# Reshaping a minibinder against a transposase

The starting design is a 91-residue minibinder that lays its helix and part of its sheet against a largely helical surface of a transposase, possibly a single domain of that protein. All structures and outcomes here are computed, not measured.

Target sequence: MAESGTLIHVDRQVVQAGANTRNVLAATFGLAADAPSTVTTGCGQQVPGVLTSPRPESVSCPACRDHARREHLAFADQVERLTRMPGSAVSSGDGAKAARHHRALAEKFA

Starting binder: DPDYVVKFEIDFWKPNKKGKPVLRTSWIDIDFEDGFAYVTVRRSDRSKPYKQVMPRVEAVSLVVTLDRELPKFPGLENVKIELIKKEKKKR

The two are predicted to dock like this:
């Protein structure tokens, strides 16, 4: 049985890849904000950006799913470390919610 | 969740059109209110601010991303970060 063969990947920078975050960083430093036409995937390939998604239900490439899982877990840990630091830049409640959010995303990528 | 503002003041060196390093300042206000965050970015070399609304949880991720990336910025001169509690609304 033939399949389309098209896999959906994740941007390697899956946590940072959202347009909102990219736009704020570009505005801050005066950089170009355009989404690239090709991206480096979590599995190390260069693919057109339209073949990527940040959504767990849309990503079909197994290596990209594992990459996204690990990245979301690592980011959740970083959020928790930030909220434990004296003079934290975010409230402890927001930190806890964001860490839970990223861990839930990691579970959905499993 | 409490309402608050996170303020960044970032001084950094950036080449101008002729390639000469010039000191710039950017200010980021991230105003956390209810389920959203209202982001304003001002630059010392621009009069018009950049404004954006995003989900609250995404804005927390933005703050953590800034914390990770600012030490890596090659022209970074100074960073100030301040959290300011907003007055509670009665009712």
């Amino acid at each position: 049985m033939a399949e389309s063969g098209t896999l959906i990947h994740v941007d390697r920078q899956v946590v940072q890849a959202g347009a909102n975050t990219r736009n704020v960083l570009a505005a801050t430093f005066g950089l170009a904000a355009d989404a690239p036409s090709t991206v480096t995937t979590g599995c190390g390939q260069q693919v057109p950006g339209v073949l990527t998604s940040p959504r767990p239900e849309s990503v079909s490439c197994p290596a990209c799913r594992d990459h996204a899982r690990r990245e979301h877990l690592a980011f959740a840990d970083q959020v928790e470390r930030l909220t434990r630091m004296p003079g934290s830049a975010v409230s402890s409640g927001d930190g806890a919610k964001a860490a839970r959010h990223h861990r839930a995303l990691a579970e959905k990528f499993a | 969740d409490p309402d608050y503002v996170v303020k960044f003041e970032i001084d950094f060196w950036k080449p101008n059109k002729k390639g000469k390093p010039v000191l710039r300042t950017s200010w980021i206000d991230i105003d956390f209110e209810d389920g959203f965050a209202y982001v304003t970015v001002r630059r010392s070399d621009r009069s018009k601010p950049y404004k954006q609304v995003m989900p609250r949880v995404e804005a927390v991720s933005l703050v953590v991303t800034l914390d990770r990336e600012l030490p890596k910025f090659p022209g970074l001169e100074n960073v100030k970060i301040e959290l300011i509690k907003k007055e509670k609304k009665k009712r």

The binder's helix meets target Val24, Leu25, Phe75, Val79 and Val90, while its strands cover target Ala27, Thr28, Phe29 and Ala89. Polar links include hydrogen bonds to target Asn20 and a salt bridge to target Asp94.

Each trial alters the current lead, the best design so far. Residues belong to the binder unless marked as the target's.

## Trial 1: Glutamate in place of Val57, leucine of Val60, phenylalanine of Val64, tyrosine of Thr65

Along the helix, Val57 touches target Ala98 and His101; Val60, target Val90, Asp94 and Ala98; Val64, target Phe75 and Val79; and Thr65, target Gln16. Are these substitutions likely to reinforce the interaction?

No, they are predicted to undermine it severely. Phe64 and Tyr65 reach more of the target, but positions 57 and 60 lose contacts, and Tyr4 leaves target Ser91. The added bulk may keep the helix from seating, though no single substitution can be blamed.

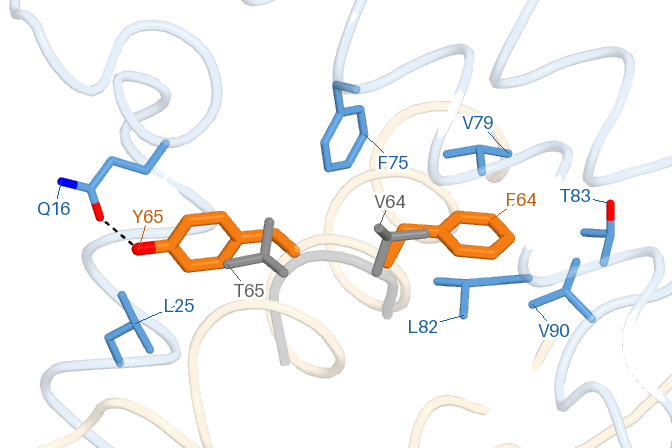
Phenylalanine in place of Val64 and tyrosine in place of Thr65 near target Gln16, Phe75 and Val79, with old side chains gray, new ones orange and target residues blue. Each close-up shows one of several predicted models, with close polar atoms joined by dashes; the text follows the consensus of the predictions, so the two can differ.

## Trial 2: Valine in place of Thr65

Thr65, on the helix, rests against target Gln16. Should this variant bind worse than the current lead?

No, it is predicted to bind better, and it becomes the current lead. Val65 keeps that contact and adds target Phe75, while Arg68 gains a hydrogen bond to target Gln16. Exchanging a hydroxyl for a methyl probably suits the aromatic neighbor without demanding more room.

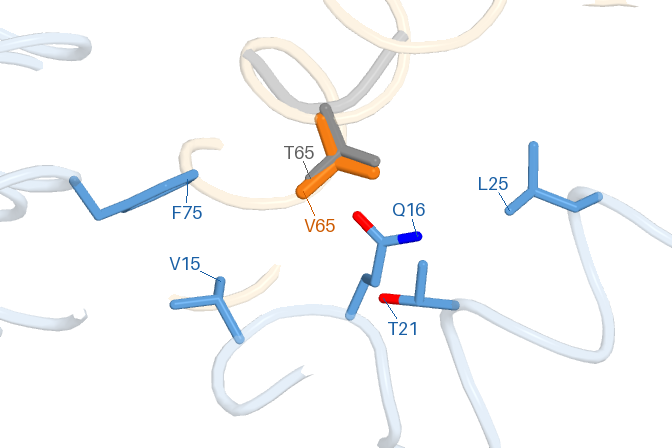
Valine in place of Thr65, with target Gln16, Leu25 and Phe75.

## Trial 3: Asparagine in place of Glu82

Glu82, on strand 5, has no lasting contact with the target. Is the asparagine variant predicted to be the better binder?

No, it is predicted to be comparable and is not kept. Asn82 also stays clear of the target, which may be why removing the charge matters little.

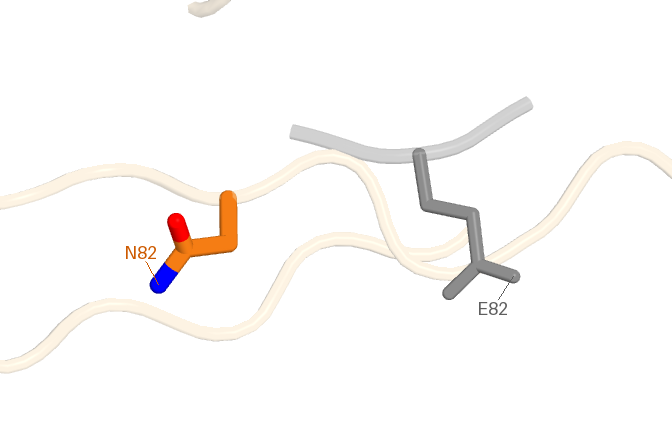
Asparagine in place of Glu82, with the old binder overlaid on the new pose and no target residue close enough to draw.

## Trial 4: Tryptophan in place of Asp1, histidine of Lys14, phenylalanine of Val39, histidine of Leu62

The terminal Asp1 forms a salt bridge with target Lys97 but lies near the like-charged target Asp94. In the sheet, Lys14 hydrogen-bonds to the backbone of target Phe29 and Gly30, and Val39 grazes target Val24. Helical Leu62 meets target Thr21 and Val24. What do these substitutions do to binding?

They impair predicted binding and are dropped. Trp1 lies against target Gly93 and Lys97, and Phe39 against target Val24, but the salt bridge and Lys14's hydrogen bonds disappear. Those losses, or polar His62 beside target Val24 and Leu25, could be responsible.

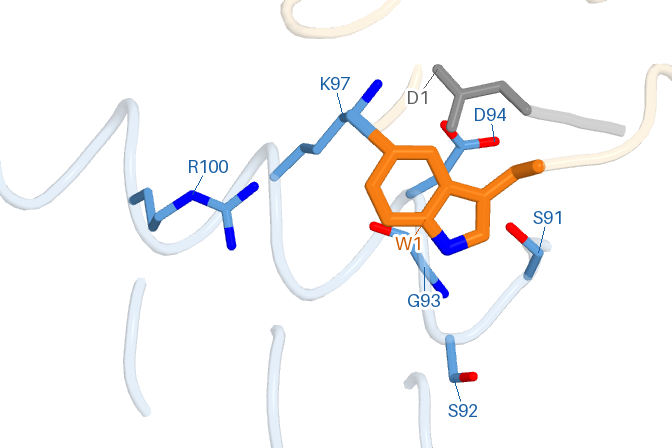
Tryptophan in place of Asp1, with target Gly93, Asp94 and Lys97.

## Trial 5: Threonine in place of Val41

Val41, on strand 3, sits against target Ala27 and Thr28. Does threonine improve affinity?

No, predicted affinity drops, so valine stays. Thr41 retains only target Ala27, and hydrogen bonds to target Gly30 and Asn20 lapse elsewhere. The two side chains are similar in shape, suggesting that a hydroxyl is poorly accommodated here.

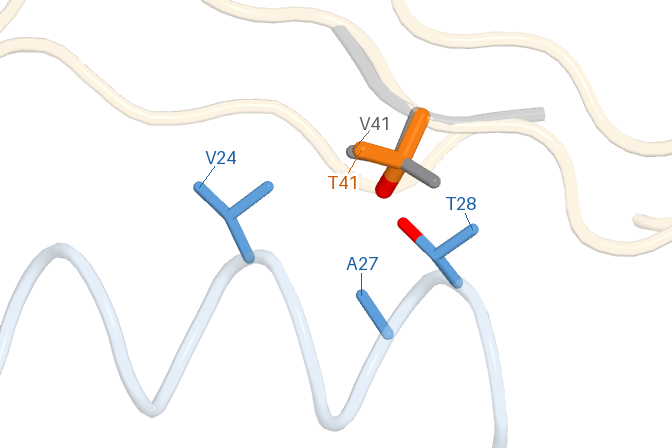
Threonine in place of Val41, with target Val24, Ala27 and Thr28.

## Trial 6: Proline in place of Lys88

Lys88 lies in a loop near the chain's end, without a persistent target partner. Is proline likely to reinforce the interaction?

No, the modelled interaction is left as it is, and the current lead stands. Pro88 finds no partner either, so stiffening this loop probably has little bearing on the interface.

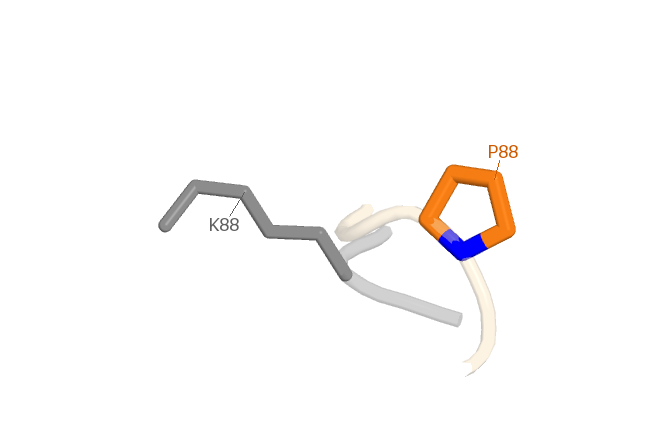
Proline in place of Lys88, with no target residue near enough to show.

## Trial 7: Aspartate in place of Glu58, asparagine of Val64, tyrosine of Leu70, histidine of Leu83

On the helix, Glu58 hydrogen-bonds to target Asn20, Val64 nestles among target Phe75, Val79 and Leu82, and Leu70 touches target Phe29. Leu83, on strand 5, covers target Ala89 and Val90. Should this variant bind worse than the current lead?

Yes, it is predicted to bind far worse. Asp58 keeps the hydrogen bond, while Asn64 bonds to target Gln78 and His83 to the backbone of target Ala89. However, the substituted positions lose target Leu82, Phe29 and Val90. The new polar links apparently cannot repay the lost nonpolar contact.

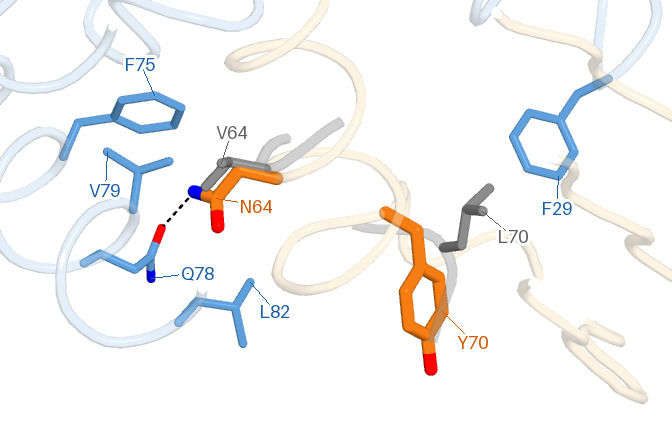
Asparagine in place of Val64 and tyrosine in place of Leu70, with target Phe29, Phe75, Gln78 and Val79.

## Trial 8: Serine in place of Gln52, asparagine of Val60, tryptophan of Ser61, asparagine of Arg68

Gln52, on strand 4, hydrogen-bonds to target Asn20. On the helix, Val60 meets target Val90, Asp94 and Ala98, Ser61 touches target Phe75 and bonds to target His102, and Arg68 bonds to target Gln16 and Gln78. Is this variant predicted to be the better binder?

No, it is predicted to be much worse. The shorter Ser52 and Asn68 lose their hydrogen bonds, Asn60 loses target Ala98, and Trp61 leans on target His101 and His102 without bonding. Lost reach and crowding may both contribute.

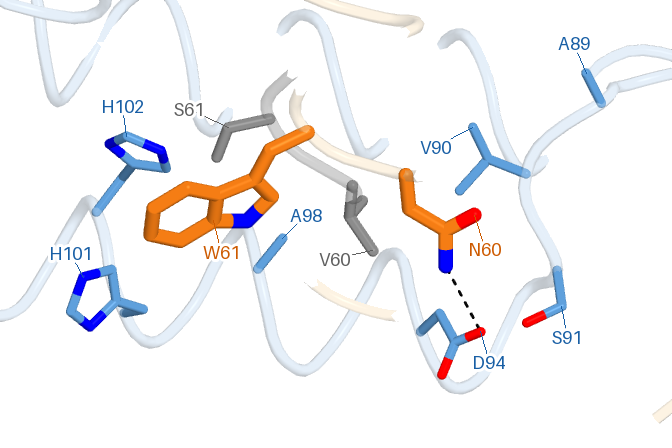
Tryptophan in place of Ser61 and asparagine in place of Val60, with target Val90, Asp94, His101 and His102.

## Trial 9: Glutamate in place of Asp67

Asp67, on the helix, only brushes target Leu82. Does glutamate improve affinity?

No, computed affinity holds steady, and aspartate stays. Glu67 skims target Ala89 instead. Neither acid seems to gain much from these nonpolar neighbors.

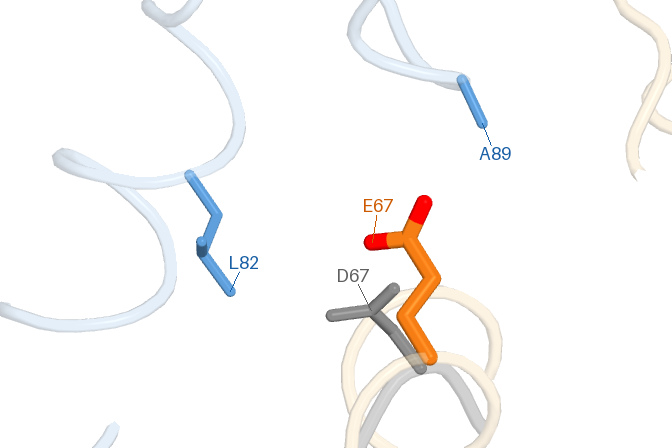
Glutamate in place of Asp67, with target Leu82 and Ala89.

## Trial 10: Threonine in place of Val39, phenylalanine of Leu62, tyrosine of Arg68, phenylalanine of Glu69

Val39 grazes target Val24 from strand 3. On the helix, Leu62 touches target Thr21 and Val24, Arg68 hydrogen-bonds to target Gln16 and Gln78, and Glu69 adjoins target Gln16. Is this set likely to reinforce the interaction?

No, it is expected to undermine it. Thr39 meets target Val24 and Phe62 adds target Leu25, but Tyr68 loses arginine's hydrogen bonds and Phe69 finds no stable partner. Leu66 and Leu70 also lose contact, so the rings may disturb the helix's fit.

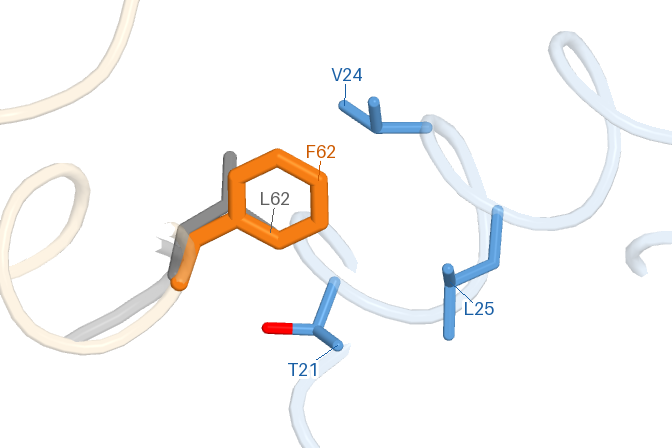
Phenylalanine in place of Leu62, with target Thr21, Val24 and Leu25.

## Trial 11: Phenylalanine in place of Tyr50, histidine of Asp67, isoleucine of Glu69, glutamate of Pro71

Tyr50, on strand 4, lies against target Asn23 and Ala27. On the helix, Asp67 brushes target Leu82, Glu69 touches target Gln16, and Pro71 has no regular target contact. What do these substitutions do to binding?

They enhance predicted binding, and all four join Val65 in the current lead. Phe50 adds target Val24, His67 settles against target Leu82, and Ile69 reaches target Leu25 and Phe29. Glu71 remains unengaged. Fuller coverage of nonpolar surface probably outweighs Arg68's lost bond to target Gln16, but the credit belongs to the group.

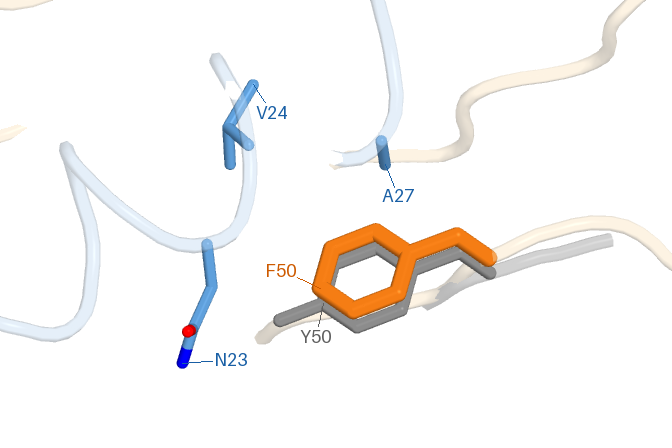
Phenylalanine in place of Tyr50, with target Asn23, Val24 and Ala27.

## Trial 12: Lysine in place of Arg56

Arg56, at the start of the helix, lies against target Asp94 and forms a salt bridge with it. Does lysine improve affinity?

No, predicted affinity falls sharply, so arginine stays. Lys56 preserves both the contact and the bridge, while Val64 loses target Leu82. Arginine's broader charged group may matter, but the contacts do not explain so large a fall.

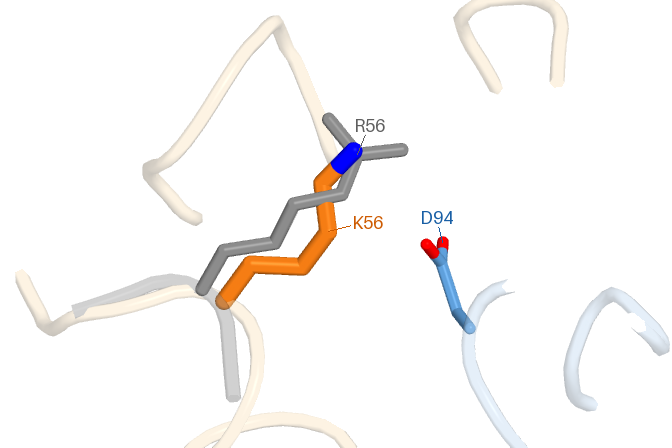
Lysine in place of Arg56, with target Asp94.

## Trial 13: Tyrosine in place of Phe50, threonine of Val65, aspartate of His67, glutamate of Ile69

In the sheet, Phe50 covers target Asn23, Val24 and Ala27. Along the helix, Val65 meets target Gln16 and Phe75; His67, target Leu82; and Ile69, target Leu25 and Phe29. Is restoring the starting residues here likely to reinforce the interaction?

No, the predicted interaction is greatly weakened. Tyr50 keeps the same partners, but the helix positions give up most of their nonpolar contact, despite a hydrogen bond from Glu69 to target Gln16. This points to the helix as the likelier cause, and suggests that Glu71 alone cannot sustain the earlier gains.

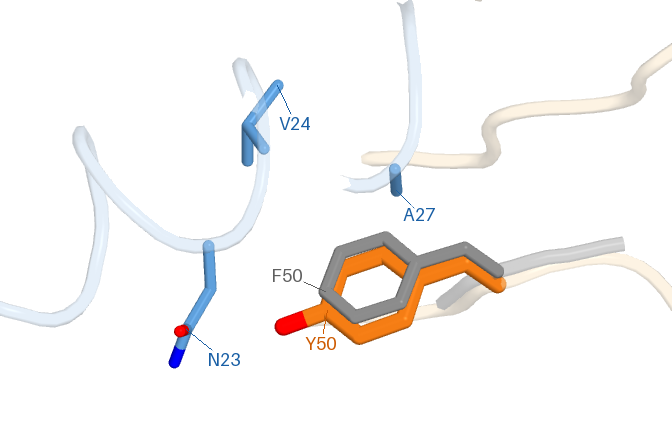
Tyrosine in place of Phe50, with target Asn23, Val24 and Ala27.

## Trial 14: Tyrosine in place of Val65

Val65 touches target Gln16 and Phe75 from the helix. Should the tyrosine variant bind worse than the current lead?

Yes, it is expected to bind far worse. Tyr65 keeps both partners, adds target Leu25 and hydrogen-bonds to target Gln16, yet Val60 loses target Val90. The large ring may shift the helix, gaining local contact at the expense of overall fit.

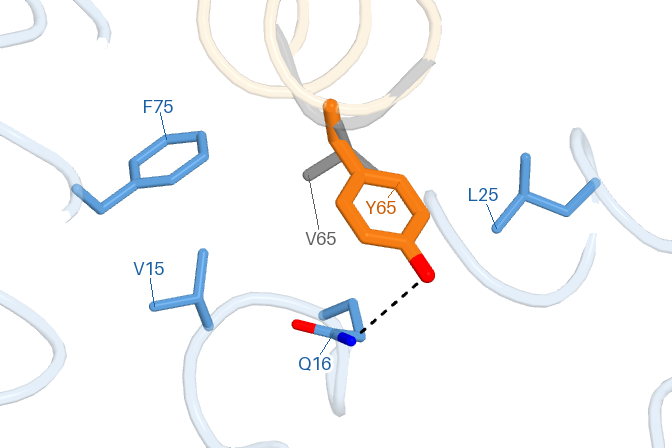
Tyrosine in place of Val65, with target Gln16, Leu25 and Phe75.

## Trial 15: Proline in place of Asp11, alanine of Val64, isoleucine of Arg68, leucine of Ile69

Asp11, on strand 1, has no lasting target contact. On the helix, Val64 meets target Phe75, Gln78, Val79 and Leu82, Arg68 touches target Phe75 and hydrogen-bonds to target Gln78, and Ile69 covers target Leu25 and Phe29. Is this variant predicted to be the better binder?

No, it is predicted to be worse. Ala64 retains only target Phe75, Ile68 cannot make the hydrogen bond, and positions 69, 70 and 73 all lose target Phe29. Thinner packing is a plausible cause, and proline may also distort the strand.

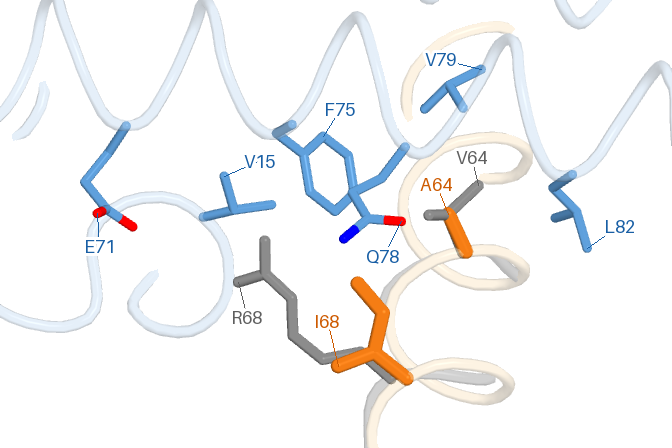
Alanine in place of Val64 and isoleucine in place of Arg68, with target Phe75, Gln78, Val79 and Leu82.

## Trial 16: Histidine in place of Phe50

Phe50 spans target Asn23, Val24 and Ala27 from strand 4. What does histidine do to binding?

It leaves predicted binding about unchanged and is not adopted. His50 touches only target Ala27, suggesting that phenylalanine's wider contact contributes little.

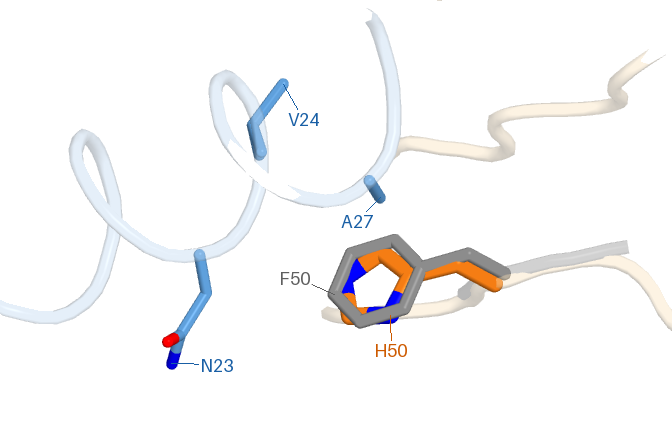
Histidine in place of Phe50, with target Asn23, Val24 and Ala27.

## Trial 17: Glutamate in place of Lys14 and Pro55, glutamine of Arg56, phenylalanine of Leu83

In the sheet, Lys14 hydrogen-bonds to the backbone of target Phe29 and Gly30, Pro55 grazes target Asn20, and Leu83 covers target Ala89 and Val90. Helical Arg56 pairs with target Asp94. Do these substitutions improve affinity?

No, modelled affinity drops. Glu14 loses the backbone bonds, Glu55 has no steady partner, and Gln56 trades the salt bridge for hydrogen bonds. Phe83 adds target Ser91, apparently too little to compensate.

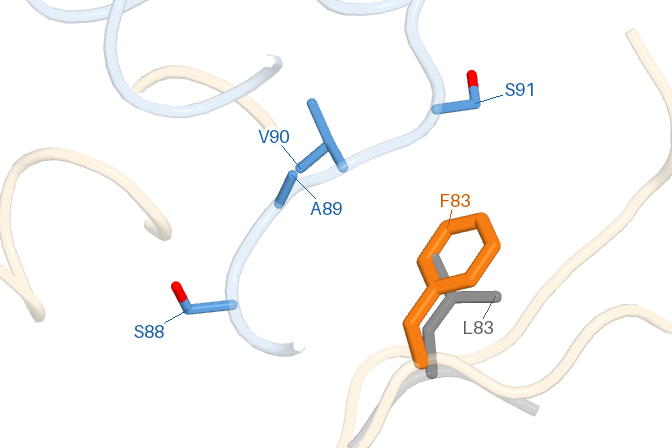
Phenylalanine in place of Leu83, with target Ala89, Val90 and Ser91.

## The resulting design and what the target wants

The best design is that of trial 11, predicted to bind far better than the start, with a confidently modelled interface. It carries phenylalanine in place of Tyr50, valine of Thr65, histidine of Asp67, isoleucine of Glu69 and glutamate of Pro71.

Final binder: DPDYVVKFEIDFWKPNKKGKPVLRTSWIDIDFEDGFAYVTVRRSDRSKPFKQVMPRVEAVSLVVVLHRILEKFPGLENVKIELIKKEKKKR

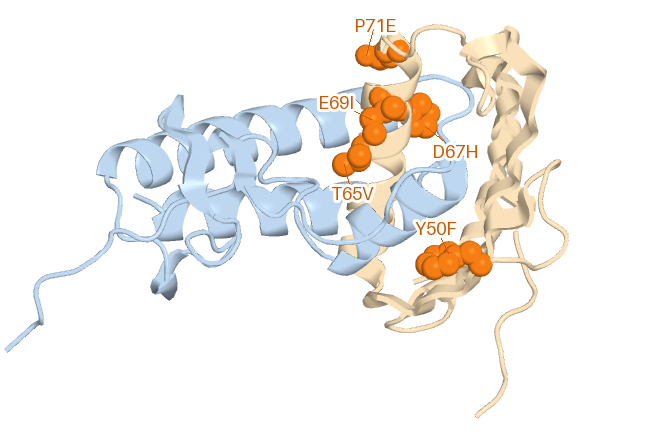
The final complex, with the target pale blue, the binder pale orange and side chains that differ from the start as orange spheres.

The predictions favor a helix with compact nonpolar side chains: Val60 against target Val90, Val64 and Val65 around target Phe75, and Ile69 over target Leu25 and Phe29. In the sheet, they favor Val41 against target Ala27 and Thr28, while position 50 accepts phenylalanine or histidine. Single substitutions support valine at 41 and 65, whereas the evidence for 60, 64 and 69 comes from grouped changes.

Around this core, the predictions favor arginine over lysine at 56, facing target Asp94. Less directly, they support long hydrogen-bonding side chains at 14, 52 and 68, reaching the target's Phe29 backbone, Asn20 and Gln78 respectively. Substitutions away from the interface, at 82 and 88, offer little. The predictions discourage bulky rings in the middle of the helix's contact face, polar replacements for the interface valines, and hydrogen bonds gained at the cost of nonpolar fit.